The target is a plant glutathione peroxidase, from a family of enzymes that reduce peroxides. The site is formed mostly by its surface loops, and the binder is an antibody Fv.

Target sequence: MASHSNQPQSIHEFTVKDAKGNDVNLSTYKGKVLLIVNVASQCGLTNSNYTELTQLYEKYKNQGLEILAFPCNQFGSQEPGTNEEIQEFVCTRFKAEYPVFDKVEVNGDNAAPIYKYMKSVKGGLFGDNIKWNFSKFLVNKEGEVVDRYAPTTSPLSIEKDIKKLLEKA

Starting antibody: VH: EVQLVESGGGLVQPGGSLRLSCAASGFDIKGYYMHWVRQAPGKGLEWVASIYPYDGDTSYADSVKGRFTISADTSKNTAYLQMNSLRAEDTAVYYCARWIPPGFDYWGQGTLVTVSS VL: DIQMTQSPSSLSASVGDRVTITCRASQSIDDELAWYQQKPGKAPKLLIYSASKLQSGVPSRFSGSRSGTDFTLTISSLQPEDFATYYCQQDYSDPMTFGQGTKVEIK

In silico complex, binder last:
């Protein structure tokens, strides 16, 4: 048998790149509820999703919600810009104060390790692969992926599930 | 400017094989889910198969599993439907369609497949 | 599989009439429903997406709505060019499924 499984047990075991290429260890998010979203600037879903993500963040950030946005160009080539252009777009247009990370792939052999993990934990009901821009994963305070939502599920419709997780000790 | 053009339809005997092509222009199929949807004469629409050409992820309707294979060649910007062990009930116009959430935004004009003795 | 049941299967109406077509899903599909128009000899055309949002270039007389698992396509004032068959379709889960179709005939 090959060595022990390298399957992580928690989101907190991952390191990702921020928009400037610096490492961010996700263990810094222990105790927070996370909404993890692959995003794009040039999608028909862009305006509604970013507007509602910002509304959720403003409402719950001081109660322990964090939104982790990962730009991805795999669906319709709708995120072609540089990390700097993406940051400027989301900050000026939508006043996004939650983290927007380095651009990643979410499907295929070169998918970011965090996406390979999340899909492996919550792939059944909505298929294994990410289907489009603005797919969402919900992560509890312990770093467990507890739900997955389709691109067309609005961020505000997830609010009840977020509140439930935030209210747990 | 987005166009999908199906080809390869025709008359075939039961048990025979046929390969349909869907040539795309105006966009790169690699970034989109591509589908085949068929319509028997005088009947409604039936989804047949899908592929995401980026990684080859495929899905099939139960009625065609094991007999049909969807594939794509991104260098030719073309999707394919290999149809084996054809039956009379496979007689239909076969449409190629591009899917984005929330639906099929572009369709080809269709290619007729007739399975008859 | 999620079954989509349309009613009526056909209808006849006069120009200017308000026409309503219903689609029922066999389980919850949230708003993940689309409506298509198909004219004879042509490919389907997307009219409504996400249950109620109008596709670009589609006349405003078309609208969609949802109540639970019941979805409605409304044509507020029927025009001669609206003679067609209409299909609903869910993309909530695999396999994608279509309703049986509603044929609209203009008198």
């Amino acid at each position: 048998m090959a060595s022990h499984s390298n399957q992580p047990q928690s989101i907190h075991e991952f390191t990702v790149k921020d928009a400037k290429g610096n490492d961010v260890n996700l263990s810094t998010y222990k105790g927070k509820v996370l909404l993890i979203v692959n995003v794009a600037s040039q999608c028909g879903l862009t305006n509604s999703n970013y507007t509602e993500l910002t509304q959720l963040y403003e409402k719950y950030k001081n109660q322990g919600l964090e939104i982790l946005a990962f730009p991805c160009n795999q669906f319709g080539s709708q995120e072609p810009g540089t990390n700097e252009e993406i940051q400027e777009f989301v900050c000026t247009r939508f006043k996004a104060e939650y983290p927007v990370f380095d651009k990643v792939e979410v499907n295929g052999d070169n998918a970011a390790p965090i996406y390979k993990y999340m899909k492996s934990v919550k792939g059944g009901l909505f298929g294994d692969n990410i289907k489009w821009n603005f797919s969402k994963f919900l992560v509890n305070k312990e770093g467990e992926v507890v739900d997955r939502y389709a691109p067309t599920t609005s961020p505000l419709s997830i609010e009840k599930d977020i509140k439930k997780l935030l209210e747990k000790a | 400017e987005v166009q999908l053009v199906e080809s390869g339809g025709g008359l075939v005997q039961p048990g025979g094989s046929l390969r349909l092509s869907c040539a795309a222009s105006g966009f790169d199929i690699k970034g989109y889910y591509m589908h085949w949807v068929r319509q028997a004469p005088g009947k409604g629409l039936e989804w047949v198969a899908s592929i995401y050409p980026y990684d080859g992820d495929t899905s099939y309707a139960d009625s065609v599993k094991g007999r049909f294979t969807i594939s794509a060649d991104t260098s030719k910007n073309t999707a394919y439907l290999q149809m084996n062990s054809l039956r009379a009930e496979d007689t239909a116009v076969y449409y190629c369609a591009r899917w984005i959430p929330p639906g099929f935004d572009y369709w080809g004009q269709g290619t007729l497949v007739t399975v008859s003795s | 599989d999620i079954q989509m049941t349309q009613s009526p299967s056909s209808l006849s109406a006069s120009v200017g009439d308000r026409v309503t077509i219903t689609c029922r899903a066999s389980q919850s599909i949230d708003d993940e429903l689309a409506w298509y128009q198909q004219k004879p000899g042509k490919a389907p055309k997307l009219l409504i997406y996400s249950a109620s949002k109008l596709q670009s270039g589609v006349p405003s007389r078309f609208s969609g709505s949802r109540s639970g698992t019941d979805f409605t396509l409304t044509i507020s004032s029927l025009q001669p060019e609206d003679f067609a068959t209409y299909y609903c379709q869910q993309d909530y889960s695999d396999p994608m499924t279509f309703g049986q179709g509603t044929k609209v005939e203009i008198k």

Numbering runs sequentially along each chain. All structures and binding effects here are computed predictions, not measurements. Each design is compared with the parent, the best design so far.

Q: Heavy-chain D57 hydrogen-bonds to target N129, heavy-chain P101 packs against target W132 and P151, and light-chain Y92 has no steady contact. Is a design with D57I, P101R and Y92T a poorer binder than the parent?

A: Yes, it is predicted to be poorer, and no reliable pose emerges. Losing a hydrogen bond or crowding in an arginine could be responsible, but the substitutions cannot be separated.

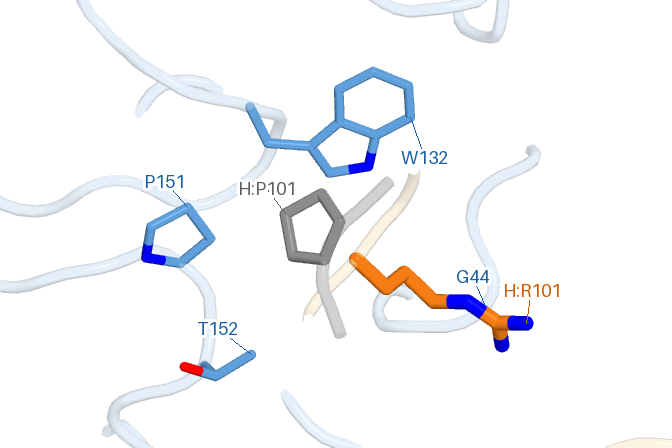
Heavy-chain P101R on the parent's pose near target W132 and P151, with the old side chain gray, the new orange and the target blue. Only one of the repeated predictions is pictured each time, with dashes for its possible hydrogen bonds; the text goes by what most predictions agree on, which may be fewer bonds.

Q: Heavy-chain Y33, in CDR-H1, rests against target K131. Would Y33F, together with light-chain Y92F, outcompete the parent?

A: No, it would plausibly lose, and its placement is uncertain. Each substitution removes only a hydroxyl, so at least one of those may matter.

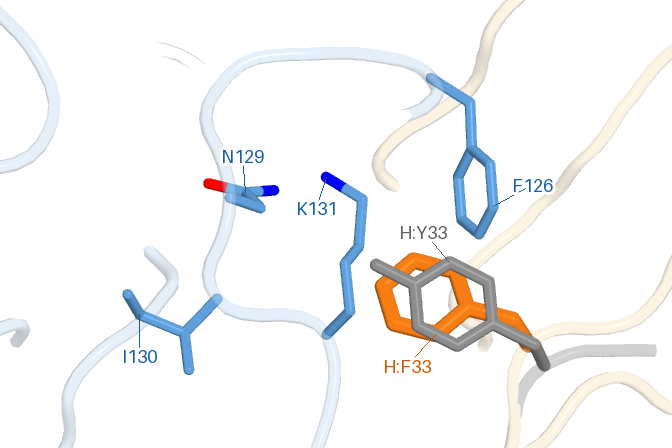
Heavy-chain Y33F near target N129, I130 and K131.

Q: Heavy-chain G31 makes a backbone-to-backbone hydrogen bond with target G76. Does G31E impair binding?

A: Yes, predicted binding suffers, and the complex cannot be modelled confidently. Such a close backbone approach probably favors glycine's small size and flexibility.

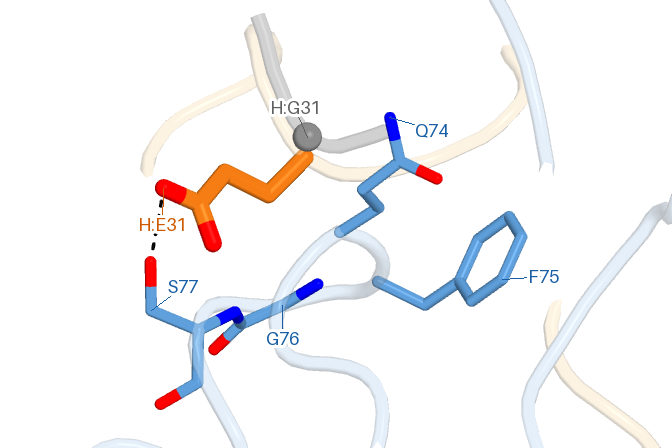
Heavy-chain G31E beside target F75, G76 and S77.

Q: In the heavy chain, Y52 hydrogen-bonds to the target's Q74 backbone and packs against its F75, D55 bonds to target N129, and I100 lies against target W132. Is a design with Y52S, D55L and I100W a poorer binder?

A: Yes, it is computed to be poorer, with no dependable pose. Shrinking a ring, removing a polar group and adding bulk could each contribute.

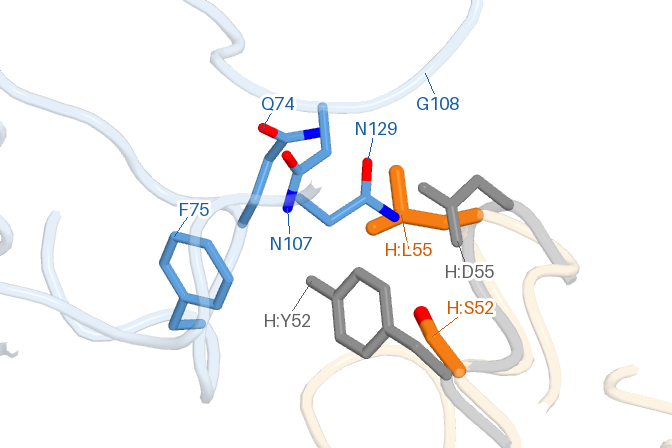
Heavy-chain Y52S and D55L on the parent's pose near target Q74, F75 and N129.

Q: Heavy-chain D57 bonds to target N129, while light-chain Y92 and M96, in CDR-L3, lack steady contacts. Would D57Y, Y92R and M96F together outcompete the parent?

A: Yes, by a wide predicted margin, and all three carry forward. Heavy-chain Y57 bonds to the backbone of target F126 and G127 and packs against F126 and N129. Light-chain F96 also meets F126, while R92 only grazes the target. Light-chain E32 gains a salt bridge to target K131, and light-chain D91 a backbone hydrogen bond to it. Surrounding F126 with aromatic rings probably helps, though no substitution is tested alone.

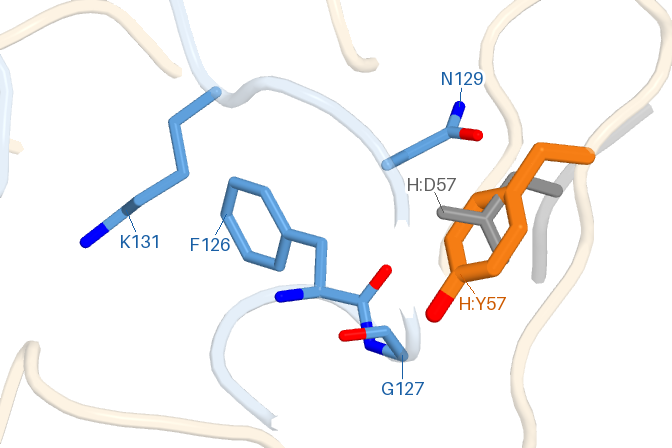
Heavy-chain D57Y with target F126, G127 and N129.

Q: Light-chain R92 brushes target L125 and K131, and light-chain F96 packs against target F126. Do R92Y and F96Y together impair binding?

A: Yes, severely in the prediction. Y92 packs against L125 and F126 and makes a backbone hydrogen bond with K131, but Y96 now rests on K131. Light-chain E32 loses its salt bridge and heavy-chain Y33 leaves F126, losses that apparently outweigh the gains.

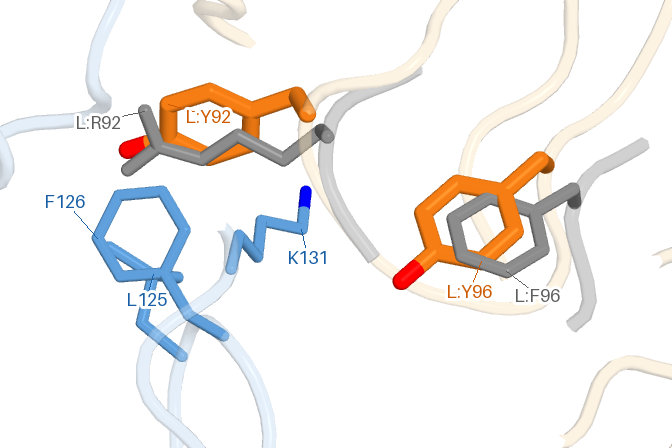
Light-chain R92Y and F96Y near target L125, F126 and K131.

Q: In CDR-H2, heavy-chain Y52 contacts target Q74 and F75, Y54 contacts target Q74 and E105, and Y57 contacts target F126, G127 and N129. Is a design with Y52N, Y54N and Y57D a poorer binder?

A: Yes, far poorer by prediction, with no trustworthy pose. Short polar side chains probably cannot replace the reach and surface of three tyrosines.

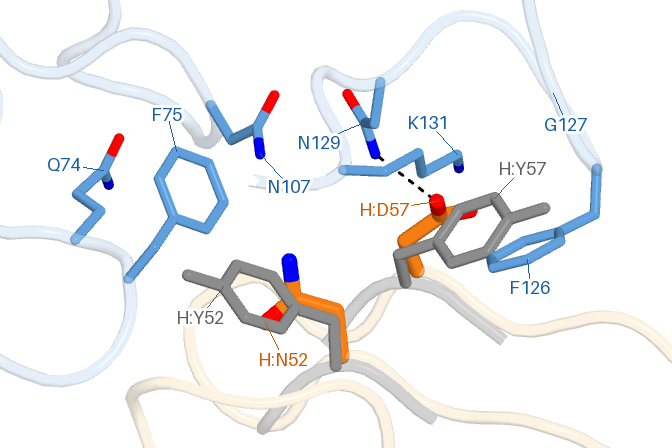
Heavy-chain Y52N and Y57D near target Q74, F75, F126 and N129.

Q: Heavy-chain I100, in CDR-H3, packs against target W132. Would I100E outcompete the parent?

A: Yes, it is expected to, and it becomes the parent. E100 still lies against W132, while light-chain E32 gains contact with target A150 and light-chain D94 with target L125 and F126. Glutamate may preserve packing through its methylene groups while allowing a small adjustment in fit.

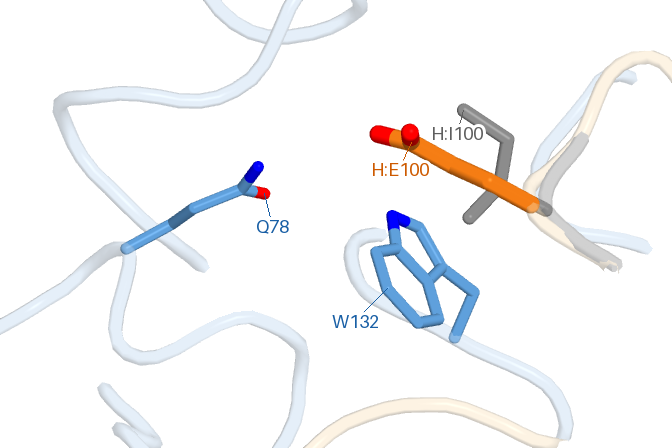
Heavy-chain I100E beside target Q78 and W132.

Q: Heavy-chain Y52 engages target Q74 and F75, and heavy-chain D55 hydrogen-bonds to target N129 and the G108 backbone. Do Y52R and D55E impair binding?

A: No, predicted binding is about unchanged, so the parent stays. R52 reproduces tyrosine's contacts, probably because it too is long and donates hydrogen bonds. E55 packs against target N107 and G108 without aspartate's bonds.

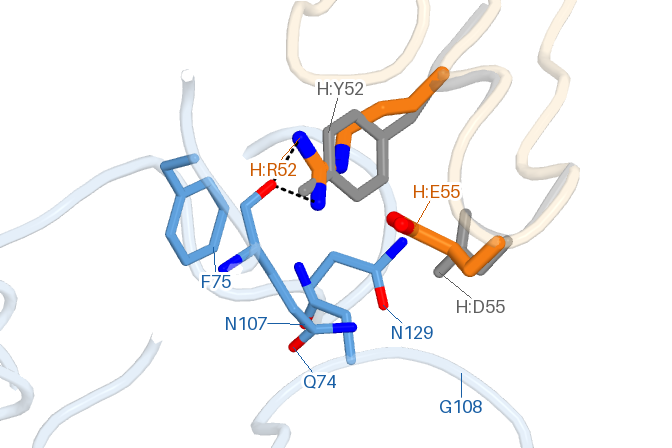
Heavy-chain Y52R and D55E near target Q74, F75, N107 and G108.

Q: Heavy-chain Y32 packs against target G76 and W132, heavy-chain D55 bonds to target G108 and N129, and light-chain D91 has a backbone bond with target K131. Is a design with Y32F, D55Q and D91S a poorer binder?

A: Yes, it is predicted to be much poorer, and its pose is unresolved. A hydroxyl and two negative charges disappear together, leaving the cause unclear.

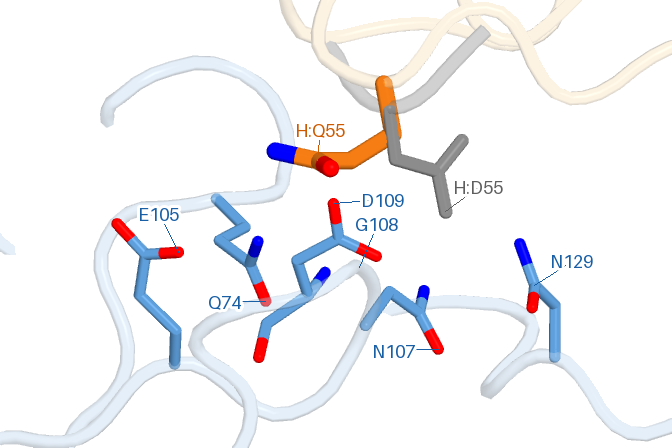
Heavy-chain D55Q on the parent's pose near target N107, G108 and N129.

Q: Heavy-chain P101 sits against target W132 and P151. Would P101V outcompete the parent?

A: Plausibly not; the models look evenly matched, and the parent stays. V101 packs against target L45 and W132, and heavy-chain E100 bonds to target Q78. However, heavy-chain H35 and W99 leave target F126, and heavy-chain D55 loses its G108 bond, so the changes may cancel.

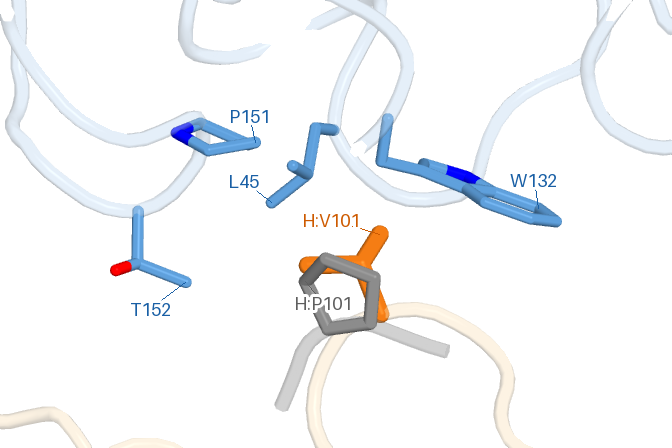
Heavy-chain P101V among target L45, W132 and P151.

Q: Heavy-chain F104, in CDR-H3, has no steady target contact. Does F104L impair binding?

A: Yes, modelled binding weakens. L104 makes no steady contact either, but heavy-chain W99 moves from target F126 to W132, and heavy-chain P101 leaves target P151. The phenylalanine probably supports the loop's shape.

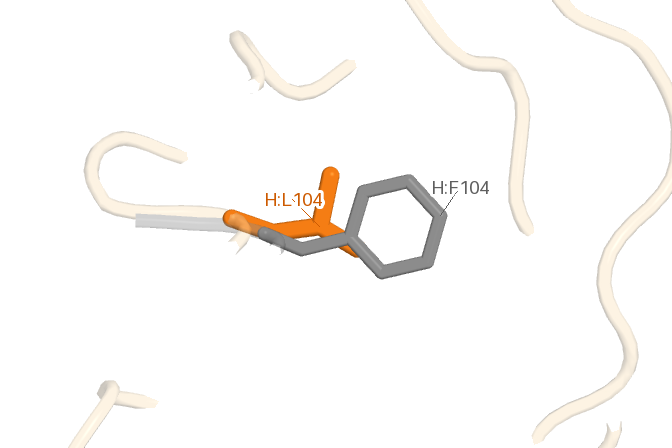
Heavy-chain F104L, with no target residue close enough to draw.

Q: Heavy-chain Y33 packs against target F126 and K131 and bonds to the target's I130 backbone. Is the Y33E design a poorer binder?

A: Yes, much poorer in the prediction. E33 keeps both packing partners and forms a salt bridge with K131, but the I130 bond goes and the pose shifts. Heavy-chain G31 and Y32 leave target G76, and heavy-chain Y52 loses its Q74 bond. A charge pair seems a poor exchange for tyrosine's positioning role.

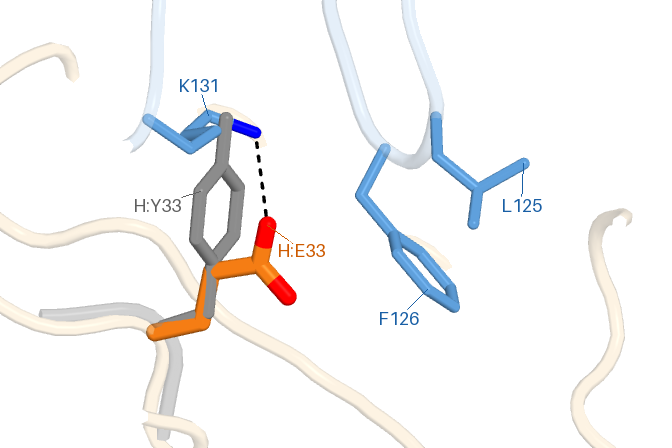
Heavy-chain Y33E near target F126 and K131, with the parent laid onto the new pose.

Q: Heavy-chain Y54 contacts target Q74 and E105, while heavy-chain Y57 contacts target F126, G127 and N129. Would Y54N with Y57D outcompete the parent?

A: No, it is expected to lose heavily. N54 has no steady contact. D57 bonds to N129 and pairs with target K131, but gives up F126 and G127. Again, a salt bridge apparently fails to replace aromatic coverage.

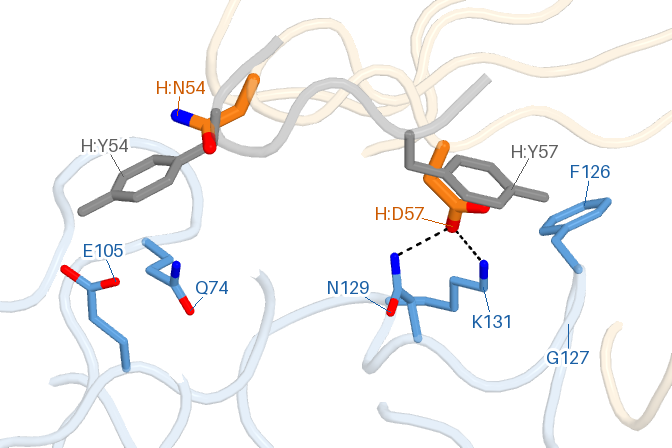
Heavy-chain Y54N and Y57D near target Q74, E105, N129 and K131.

Q: Heavy-chain P101 packs against target W132 and P151, and light-chain P95, in CDR-L3, has no steady contact. Do P101V and P95V together impair binding?

A: No, predicted binding improves, and both carry forward. V101 again meets target L45 and W132, and heavy-chain E100 bonds to target Q78, although heavy-chain Y57 leaves target F126 and G127. Since P101V alone is neutral, P95V seems to make the difference, at least in this pairing. V95 has no steady contact, so the interface does not explain why.

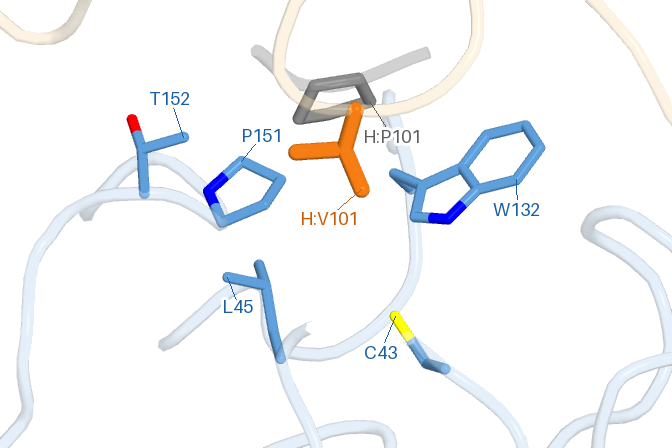
Heavy-chain P101V near target L45, W132 and P151.

Q: Heavy-chain Y52 contacts target Q74 and F75, heavy-chain E100 contacts target Q78 and W132, and light-chain R92 skims target F126 and K131. Is a design with Y52F, E100P and R92Y a poorer binder?

A: Yes, it is computed to be far poorer. F52 and P100 keep their packing but cannot make the side-chain hydrogen bonds to Q74 and Q78, which may explain the decline. Y92 adds contacts with target L125, F126 and K131, while heavy-chain V101 leaves target L45.

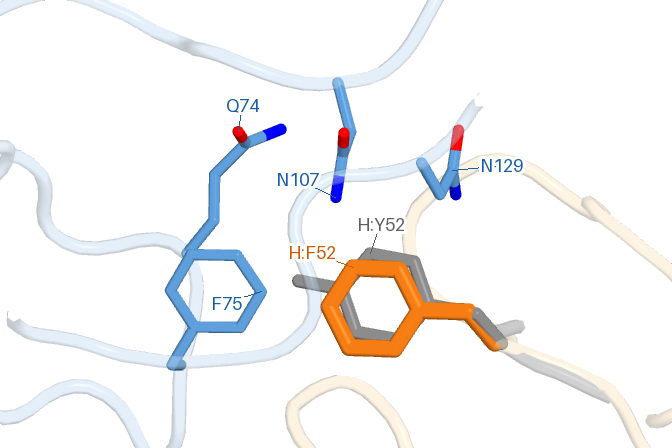
Heavy-chain Y52F beside target Q74 and F75.

Q: Heavy-chain Y32 packs against target G76 and W132. Would Y32L outcompete the parent?

A: No, it is predicted to lose badly. L32 retains W132 but misses G76, suggesting that tyrosine's reach is needed to span both.

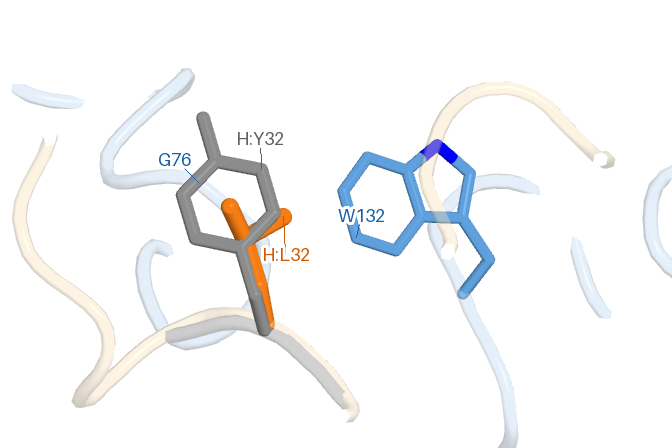
Heavy-chain Y32L with target G76 and W132.

The best design carries heavy-chain D57Y, I100E and P101V and light-chain Y92R, P95V and M96F. It is predicted to bind far better than the start, with a confidently modelled interface.

Final antibody: VH: EVQLVESGGGLVQPGGSLRLSCAASGFDIKGYYMHWVRQAPGKGLEWVASIYPYDGYTSYADSVKGRFTISADTSKNTAYLQMNSLRAEDTAVYYCARWEVPGFDYWGQGTLVTVSS VL: DIQMTQSPSSLSASVGDRVTITCRASQSIDDELAWYQQKPGKAPKLLIYSASKLQSGVPSRFSGSRSGTDFTLTISSLQPEDFATYYCQQDRSDVFTFGQGTKVEIK

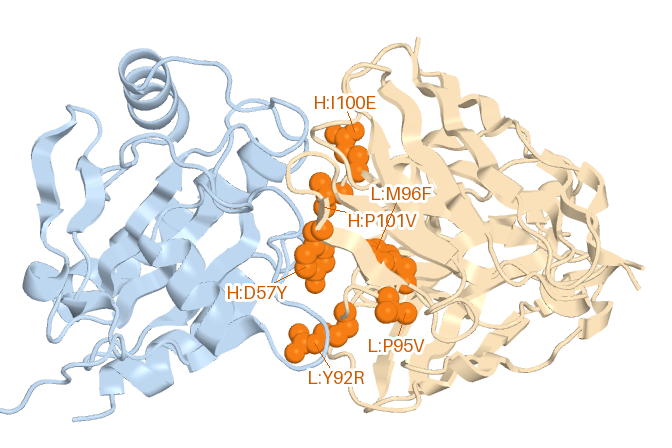
The final complex, with the target pale blue, the antibody pale orange and substituted side chains as orange spheres.

Against this target, the predictions favor heavy-chain glycine at 31 beside target G76, tyrosine at 32 spanning G76 and W132, and tyrosine at 33 along N129 to K131. Heavy-chain 52 suits a long hydrogen-bond donor toward target Q74, with tyrosines at 54 and 57 covering E105 and N129. Around target W132, they favor heavy-chain glutamate at 100, reaching Q78, and a compact nonpolar residue at 101, with F104 supporting the loop.

In the light chain, they favor R92, V95 and F96 as a set, with D91 and D94 engaging target K131 and F126. They argue against trading interface tyrosines for short side chains, even to gain a salt bridge, and against assuming that a residue away from the target is free to change.